Scientist: The target is UPF0102 protein KDK70_00660, from unclassified Myxococcales: MERIVAEHLAAHGLEIVARNYASAGAEVDLVARASAVAGAPTYVFIEVRSRSSAEHGDPAETVDRRKQRRIIRAATAWLVEHDLWERVEIRFDVVTVTGDEPPRWIPGAFEA

The starting minibinder is: QSESDEENEERIRRYMRRIQFLENMLEEVREEMEEAPEMGGDDVDEMEDEIEDLEIMIAILKKRLKRLKAQ

Computed backbone of the complex, before any changes:
Amino acid sequence: MERIVAEHLAAHGLEIVARNYASAGAEVDLVARASAVAGAPTYVFIEVRSRSSAEHGDPAETVDRRKQRRIIRAATAWLVEHDLWERVEIRFDVVTVTGDEPPRWIPGAFEA
Amino acid sequence: QSESDEENEERIRRYMRRIQFLENMLEEVREEMEEAPEMGGDDVDEMEDEIEDLEIMIAILKKRLKRLKAQ
Repeated sequence: MERIVAEHLAAHGLEIVARNYASAGAEVDLVARASAVAGAPTYVFIEVRSRSSAEHGDPAETVDRRKQRRIIRAATAWLVEHDLWERVEIRFDVVTVTGDEPPRWIPGAFEA
Repeated sequence: QSESDEENEERIRRYMRRIQFLENMLEEVREEMEEAPEMGGDDVDEMEDEIEDLEIMIAILKKRLKRLKAQ
């Protein structure tokens, strides 16, 4: 599933730079880079979610704050490890895969 | 030399902002625990682990900041 999402994001111009990164008691599914024509790249931290056919498929209920905090911790560790923290723009995306439907990509799904 | 001093001061400010960010997150977790005192044991354990992880990250950054300021 993450492989399908990675291919989808790559087809839309994101370069996947890390998969299943884990540090600081936390993890992030994908790390990608969105190149800017005239500026510093944006690093995107992606949470991949899978649902079979949820009765509560409301986009507003996709990632709770505890999970957001875990993703943010992993992103912080990744940025520090690569000497990028506060040197680049960052964004947090969610991609939801529901059954056989195309991936639903929500750019900027939450903020740190 | 003033360009190098500016870069060092900016680096110090970045460490300070990152530490403050994590401390705010730590306070968020602690307040969540206090506001929901009847949480199940698994939820409490998860939040305690989260606090520990944040405290470790903060301690590491504070140690690095202290060394940076001592230069």

Colleague: Every structure and outcome here is a computed prediction, and none has been confirmed by experiment.

Scientist: The first candidate is K66->R, on the binder's second helix, where the lysine has no lasting contact with the target. What happens?

Colleague: Predicted binding is about the same, so the starting design remains our baseline. The arginine doesn't engage the target either, which probably explains why swapping one positive residue for another matters so little.

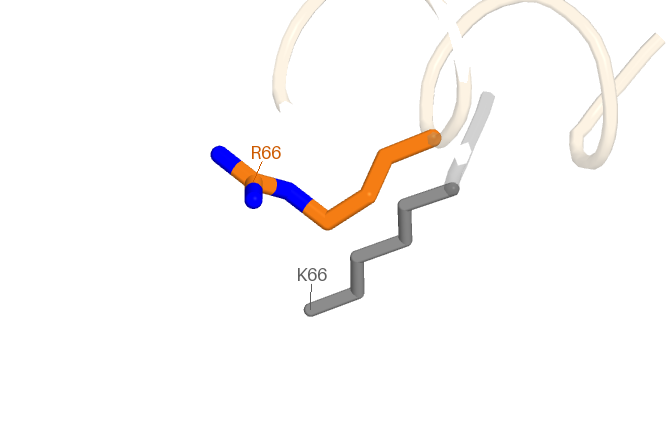
Binder change K66->R, with the old side chain gray and the new one orange; target residues, blue in these close-ups, are too distant to appear here. Here and below, any dashes link polar atoms that lie close in one sampled model; the description keeps to bonds found in a majority of the models.

Scientist: What about M39->Q? That methionine sits in the loop between the helices and grazes target R66.

Colleague: The model sees no real difference, and M39 stays. Glutamine makes no steady contact, and binder E28 stops resting against target R65. Neither loss appears important.

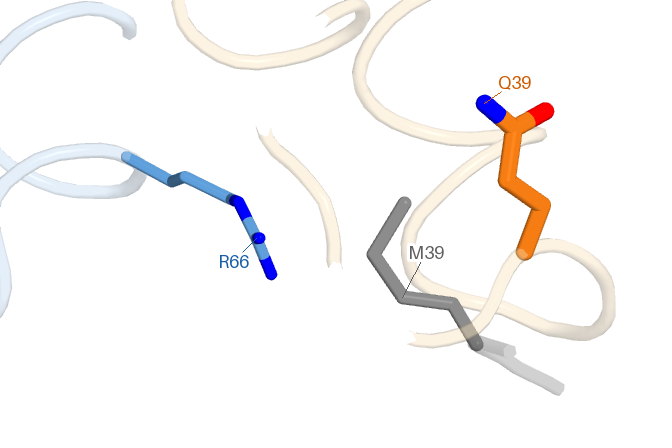
Binder change M39->Q near target R66.

Scientist: Take D43->S + E50->Y, on the second helix. D43 forms a salt bridge with target R66, while E50 lies against target R69 and pairs with both R69 and R73.

Colleague: This candidate is predicted to bind worse and is dropped. The model cannot place it reliably, so its contacts are unknown. Removing two negative charges facing a cluster of arginines is a plausible cause, though their effects can't be separated.

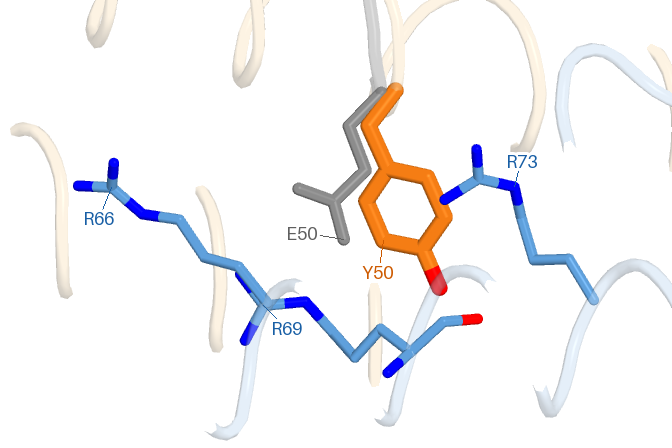
Binder change E50->Y, overlaid on the baseline pose, with target R66, R69 and R73.

Scientist: And M57->D? Further along that helix, the methionine rests against target A24 and T76.

Colleague: That is expected to help, and it becomes the baseline. The aspartate has no stable partner in this structure. Elsewhere, binder M25 gains contact with target R73, while binder E50 loses its salt bridge to it. Extra negative charge may suit this arginine-rich surface, but the contacts don't clearly explain the gain.

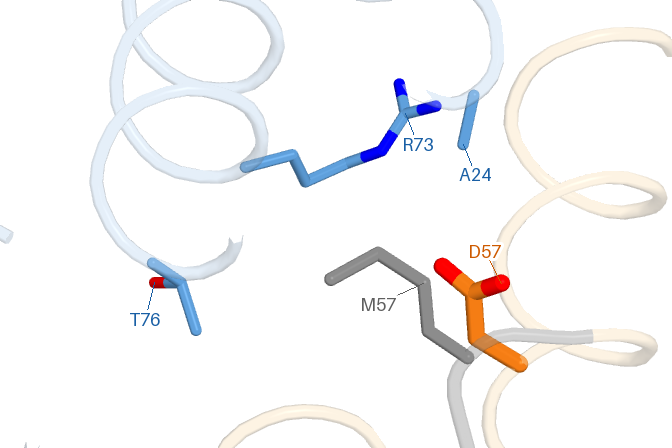
Binder change M57->D with target A24, R73 and T76.

Scientist: On the first helix, E28 lies against target R65 and pairs with R65 and R69, and E32 also pairs with R69. How does E28->K + E32->T fare?

Colleague: It is far less likely to bind, by the model, so both glutamates stay. No dependable bound arrangement emerges. Reversing one charge and removing the other probably turns attraction to those arginines into repulsion.

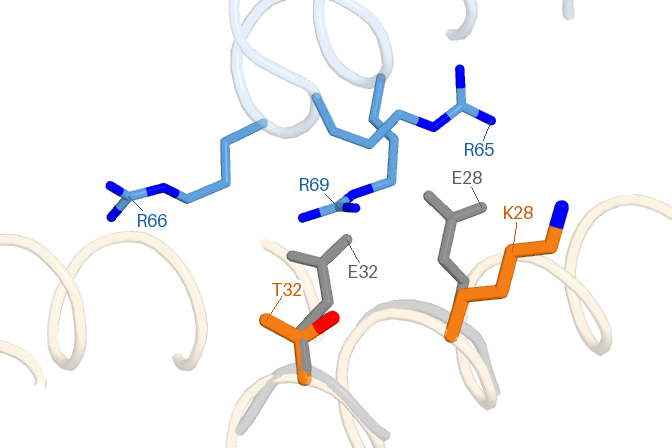
Binder changes E28->K + E32->T, overlaid on the baseline pose, with target R65, R66 and R69.

Scientist: Next is R11->Q + R18->A, also on the first helix. R11 has no regular partner, and R18 leans on target V80 and W85.

Colleague: This is a far better predicted binder, and both changes carry forward. Q11 meets target D83, and A18 still touches W85. Binder R14 gains a salt bridge to target D83 and contacts with W85 and R87. Replacing a long, charged side chain with alanine may let the helix settle against the hydrophobic patch, but neither change can take the credit alone.

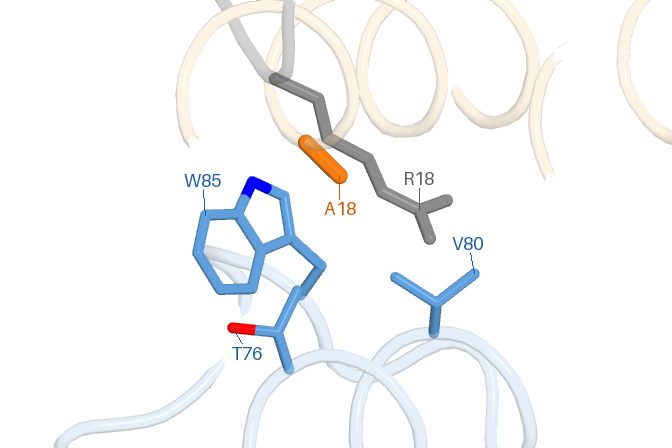
Binder change R18->A with target T76, V80 and W85.

Scientist: What does A18->V + M25->Y do? A18 touches target W85, and M25, two turns along, lies against target R69, I72 and R73.

Colleague: It is expected to hurt badly, and the baseline stands. The model finds no trustworthy placement. Both replacements add bulk, so crowding is a reasonable guess: valine branches close to the backbone, and tyrosine's rigid ring cannot bend to fit as methionine does. Either could be responsible.

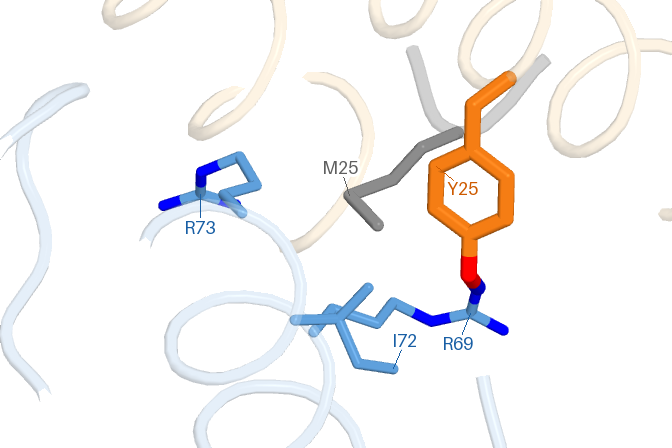
Binder change M25->Y with target R69, I72 and R73.

Scientist: Consider R14->I + E46->L + D53->I. R14 pairs with target D83 and touches W85 and the similarly charged R87. On the second helix, E46 pairs with target R66, and D53 brushes target A24, G25 and R73.

Colleague: The prediction hardly moves, so none is kept. I14 contacts target V80, D83 and R87, L46 rests on target R66, and I53 skims target A24 and R73. Binder E10 gains a salt bridge to target R87, and binder Q11 a hydrogen bond to D83. However, binder R17 and D57 lose their salt bridges to target E86 and R73, and binder L22 leaves target T76. The gains and losses may cancel.

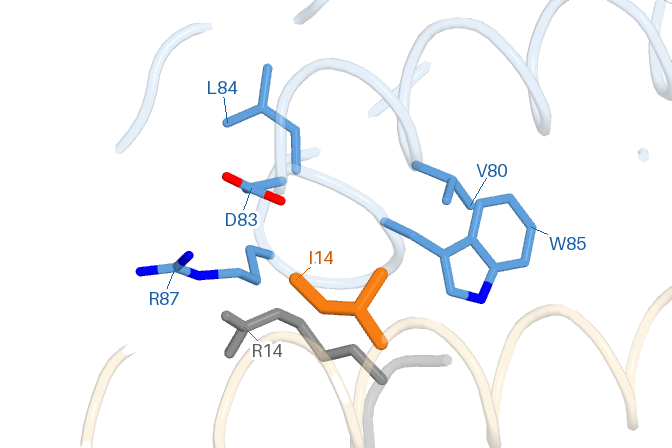
Binder change R14->I with target V80, D83, W85 and R87.

Scientist: How about D43->E + M47->Y + L54->V, all on the second helix? D43 pairs with target R66, M47 lies against it, and L54 touches target R73.

Colleague: The candidate is predicted to bind better and becomes the baseline. E43 has no steady partner, Y47 only brushes target R66 and R69, and V54 keeps the R73 contact. Binder E50 now lies against target R66 and forms a salt bridge with it. The benefit may come from that rearranged pairing, though no single change is isolated.

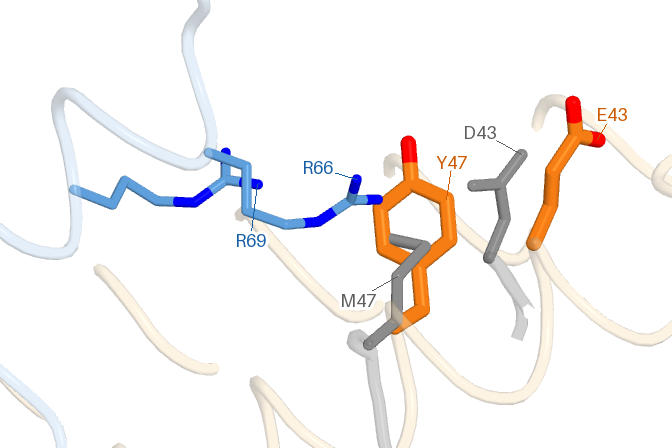
Binder changes D43->E + M47->Y with target R66 and R69.

Scientist: Then E3->R + I56->A? E3, early in the first helix, doesn't engage the target, and I56, on the second, just reaches target A24.

Colleague: Expected binding is unchanged, and we keep the baseline. Neither new residue holds a contact, so there was probably little at stake.

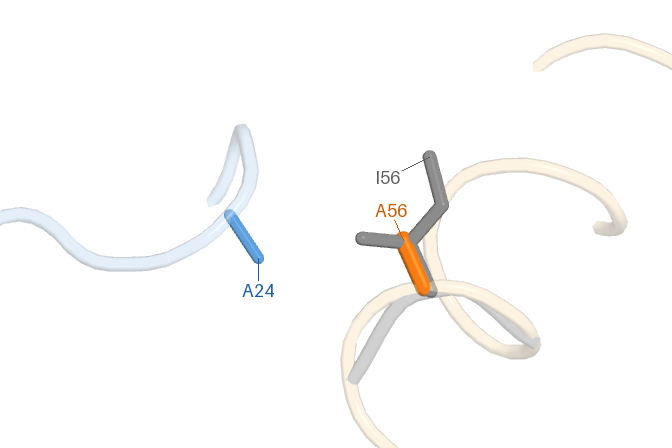
Binder change I56->A near target A24.

Scientist: Now Q11->N + R17->Q + E28->D, along the first helix. Q11 lightly touches target D83, R17 lies against target E86 in a salt bridge, and E28 pairs with target R65 and R69.

Colleague: It is about as likely to bind, by the model, and isn't adopted. N11 still grazes D83, Q17 skims target W85 and E86, and the shorter D28 loses both salt bridges. Binder R14 touches D83 but no longer pairs with it. The contacts don't explain this tolerance, though it suggests that not every salt bridge is essential.

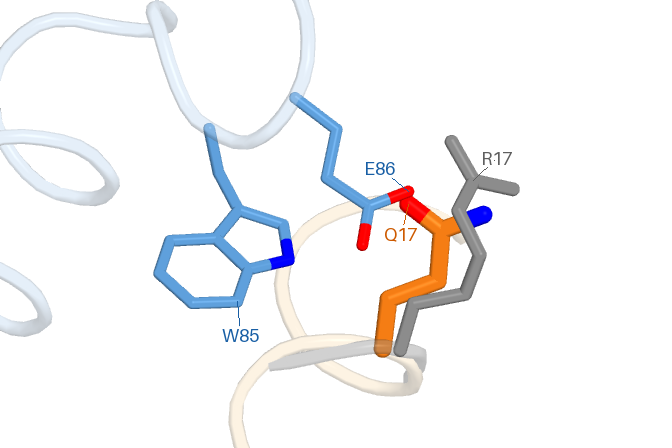
Binder change R17->Q with target W85 and E86.

Scientist: On the same helix, Y15 rests on target V80 and L22 on target T76. What comes of Y15->H + L22->I?

Colleague: Together they make a better predicted binder, which is our new baseline. H15 keeps the V80 contact, and I22 reaches target R73 as well as T76. On the second helix, binder D57 now lies against R73 and binder L61 against V80. The pair may let both helices fit more closely around the target's helix.

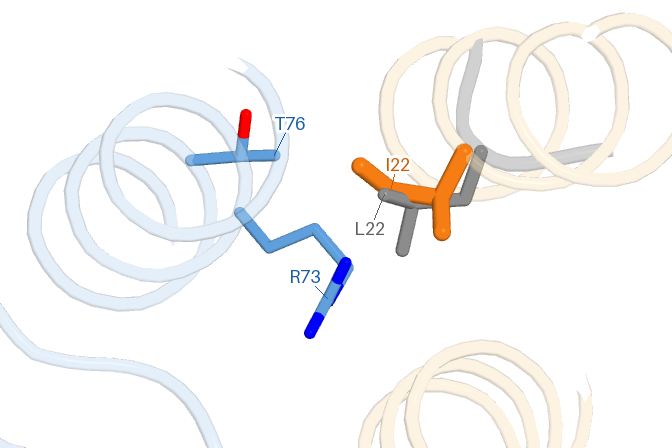
Binder change L22->I with target R73 and T76.

Scientist: What about V54->I alone, where the valine touches target R73?

Colleague: Modelled binding stays level, so V54 remains. Isoleucine keeps that contact, and binder D53 gains one with target G25, while binder E28 loses its salt bridges to target R65 and R69. The position seems to accept either branched hydrophobic residue.

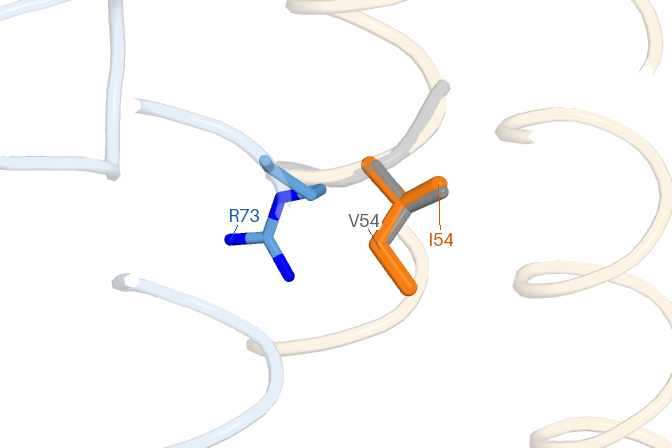
Binder change V54->I beside target R73.

Scientist: Take E50->L + D57->N. E50 lies against target R66 and pairs with R66 and R69. D57 now hydrogen-bonds to target S23 and rests against target R73 in a salt bridge.

Colleague: That is expected to hurt, and both acids stay. L50 only grazes target R66 and R73, while N57 touches target A24 and R73 without the former polar bonds. Binder E46 gains packing against R66, and binder E28 loses its bridge to target R65. Losing negative charge beside the arginines is the likely cost.

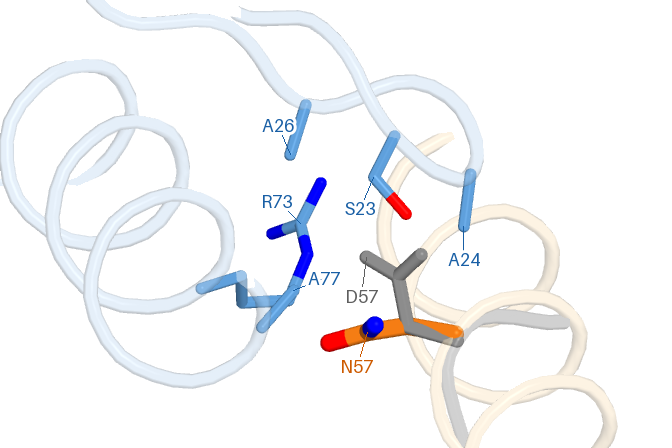
Binder change D57->N with target S23, A24, A26, R73 and A77.

Scientist: And D5->E + D57->N? D5, on the first helix, has no lasting contact, and D57 has those same links to target S23 and R73.

Colleague: Predicted binding is much the same, leaving the baseline in place. E5 engages nothing, and N57 touches R73 without the salt bridge or the hydrogen bond to S23. Since asparagine is tolerated here, E50->L looks the likelier cause of the previous decline. It also suggests that the earlier gain at 57 reflects a small polar side chain more than charge.

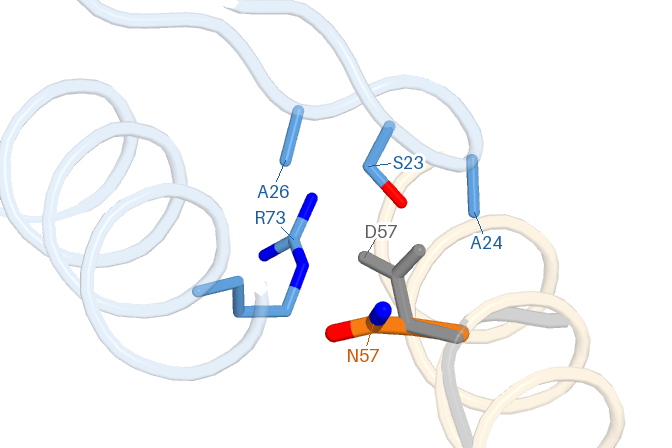
Binder change D57->N with target S23, A24, A26 and R73.

Scientist: How does I22->P + E50->D fare? I22 contacts target R73 and T76, and E50 bridges target R66 and R69.

Colleague: It is a far poorer predicted binder and is set aside. P22 loses the contacts, and the shorter D50 pairs only with R66. Binder V54 and D57 stop packing against R73, although binder D53 gains a backbone hydrogen bond with it and binder E46 settles against R66. Proline probably disrupts the first helix, since it cannot donate a backbone hydrogen bond, but the shortened acid may contribute.

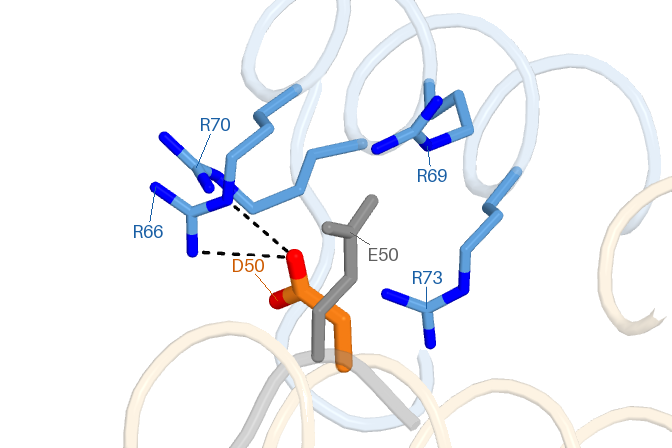
Binder change E50->D with target R66, R69, R70 and R73.

Scientist: Consider E46->M + Y47->E + L61->R, on the second helix. E46 pairs with target R66, Y47 brushes it, and L61 rests on target V80.

Colleague: This candidate is predicted to bind much worse, so the baseline holds. The binder sits differently, with M46 against target R73, E47 paired with R66, and R61 paired with target E81. The new salt bridges apparently can't make up for the original fit, though the responsible change is unclear.

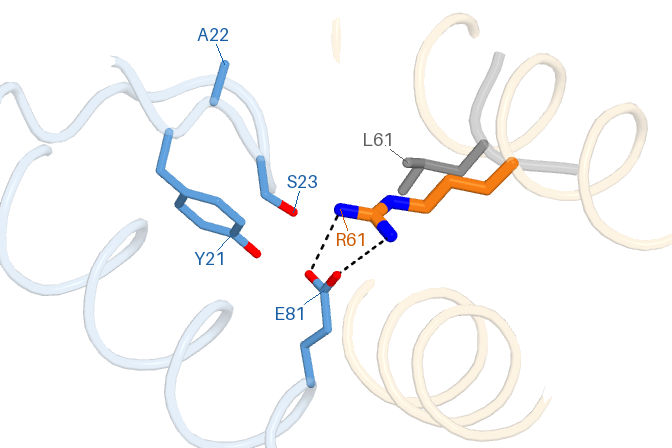
Binder change L61->R, with the baseline overlaid on the candidate's pose, near target Y21, A22, S23 and E81.

Scientist: What about H15->W, where the first-helix histidine touches target V80?

Colleague: The model rates binding about equal, and H15 stays. Tryptophan contacts target V80 and E81. Binder A18 also reaches V80 and binder R64 pairs with E81, but binder L61 loses V80. The larger ring may simply trade some contacts for others.

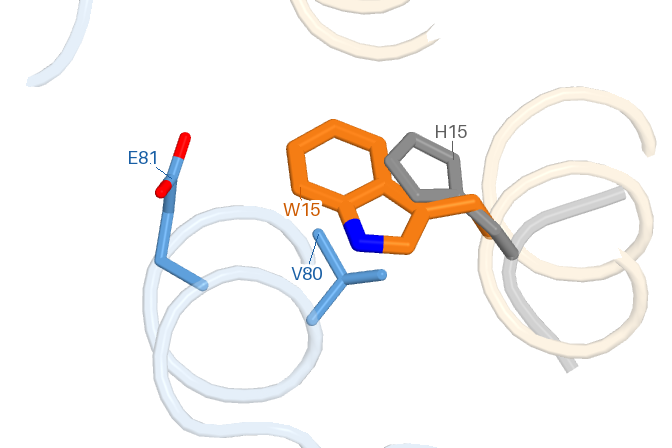
Binder change H15->W with target V80 and E81.

Scientist: Which design is best overall?

Colleague: The one carrying R11->Q + Y15->H + R18->A + L22->I + D43->E + M47->Y + L54->V + M57->D. It is predicted to bind far better than the start, with a confidently modelled interface.

Its sequence is: QSESDEENEEQIRRHMRAIQFIENMLEEVREEMEEAPEMGGDEVDEYEDEIEDVEIDIAILKKRLKRLKAQ

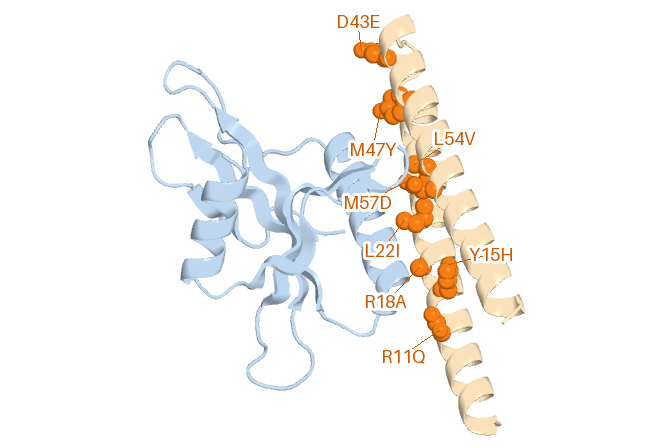
The whole final complex, with the target pale blue, the binder pale orange, and side chains that differ from the start as orange spheres.

Scientist: So what does this target want from a binder?

Colleague: The predictions favor acidic side chains facing target R65, R66, R69 and R73, supplied by binder E28, E32, E46, E50 and D57. Every candidate replacing E50 fares worse, though always alongside other changes. Position 57 accepts aspartate or asparagine.

They also favor hydrophobic packing along target I72, T76, V80 and W85: a small residue at binder position 18, an aromatic F21, and aliphatic side chains at 22, 25 and 61. Valine or isoleucine at binder 54 suits target R73, and histidine or tryptophan at 15 suits V80. Binder I56 and I60 cover target A24. The polar contacts of binder Q11, R14 and R17 with target D83 and E86 appear more adaptable.

The changes to avoid, each seen only in combination, are stripping or reversing the acids facing the arginines, adding bulk at binder 18 and 25, placing proline within the first helix, and putting a charge at 61.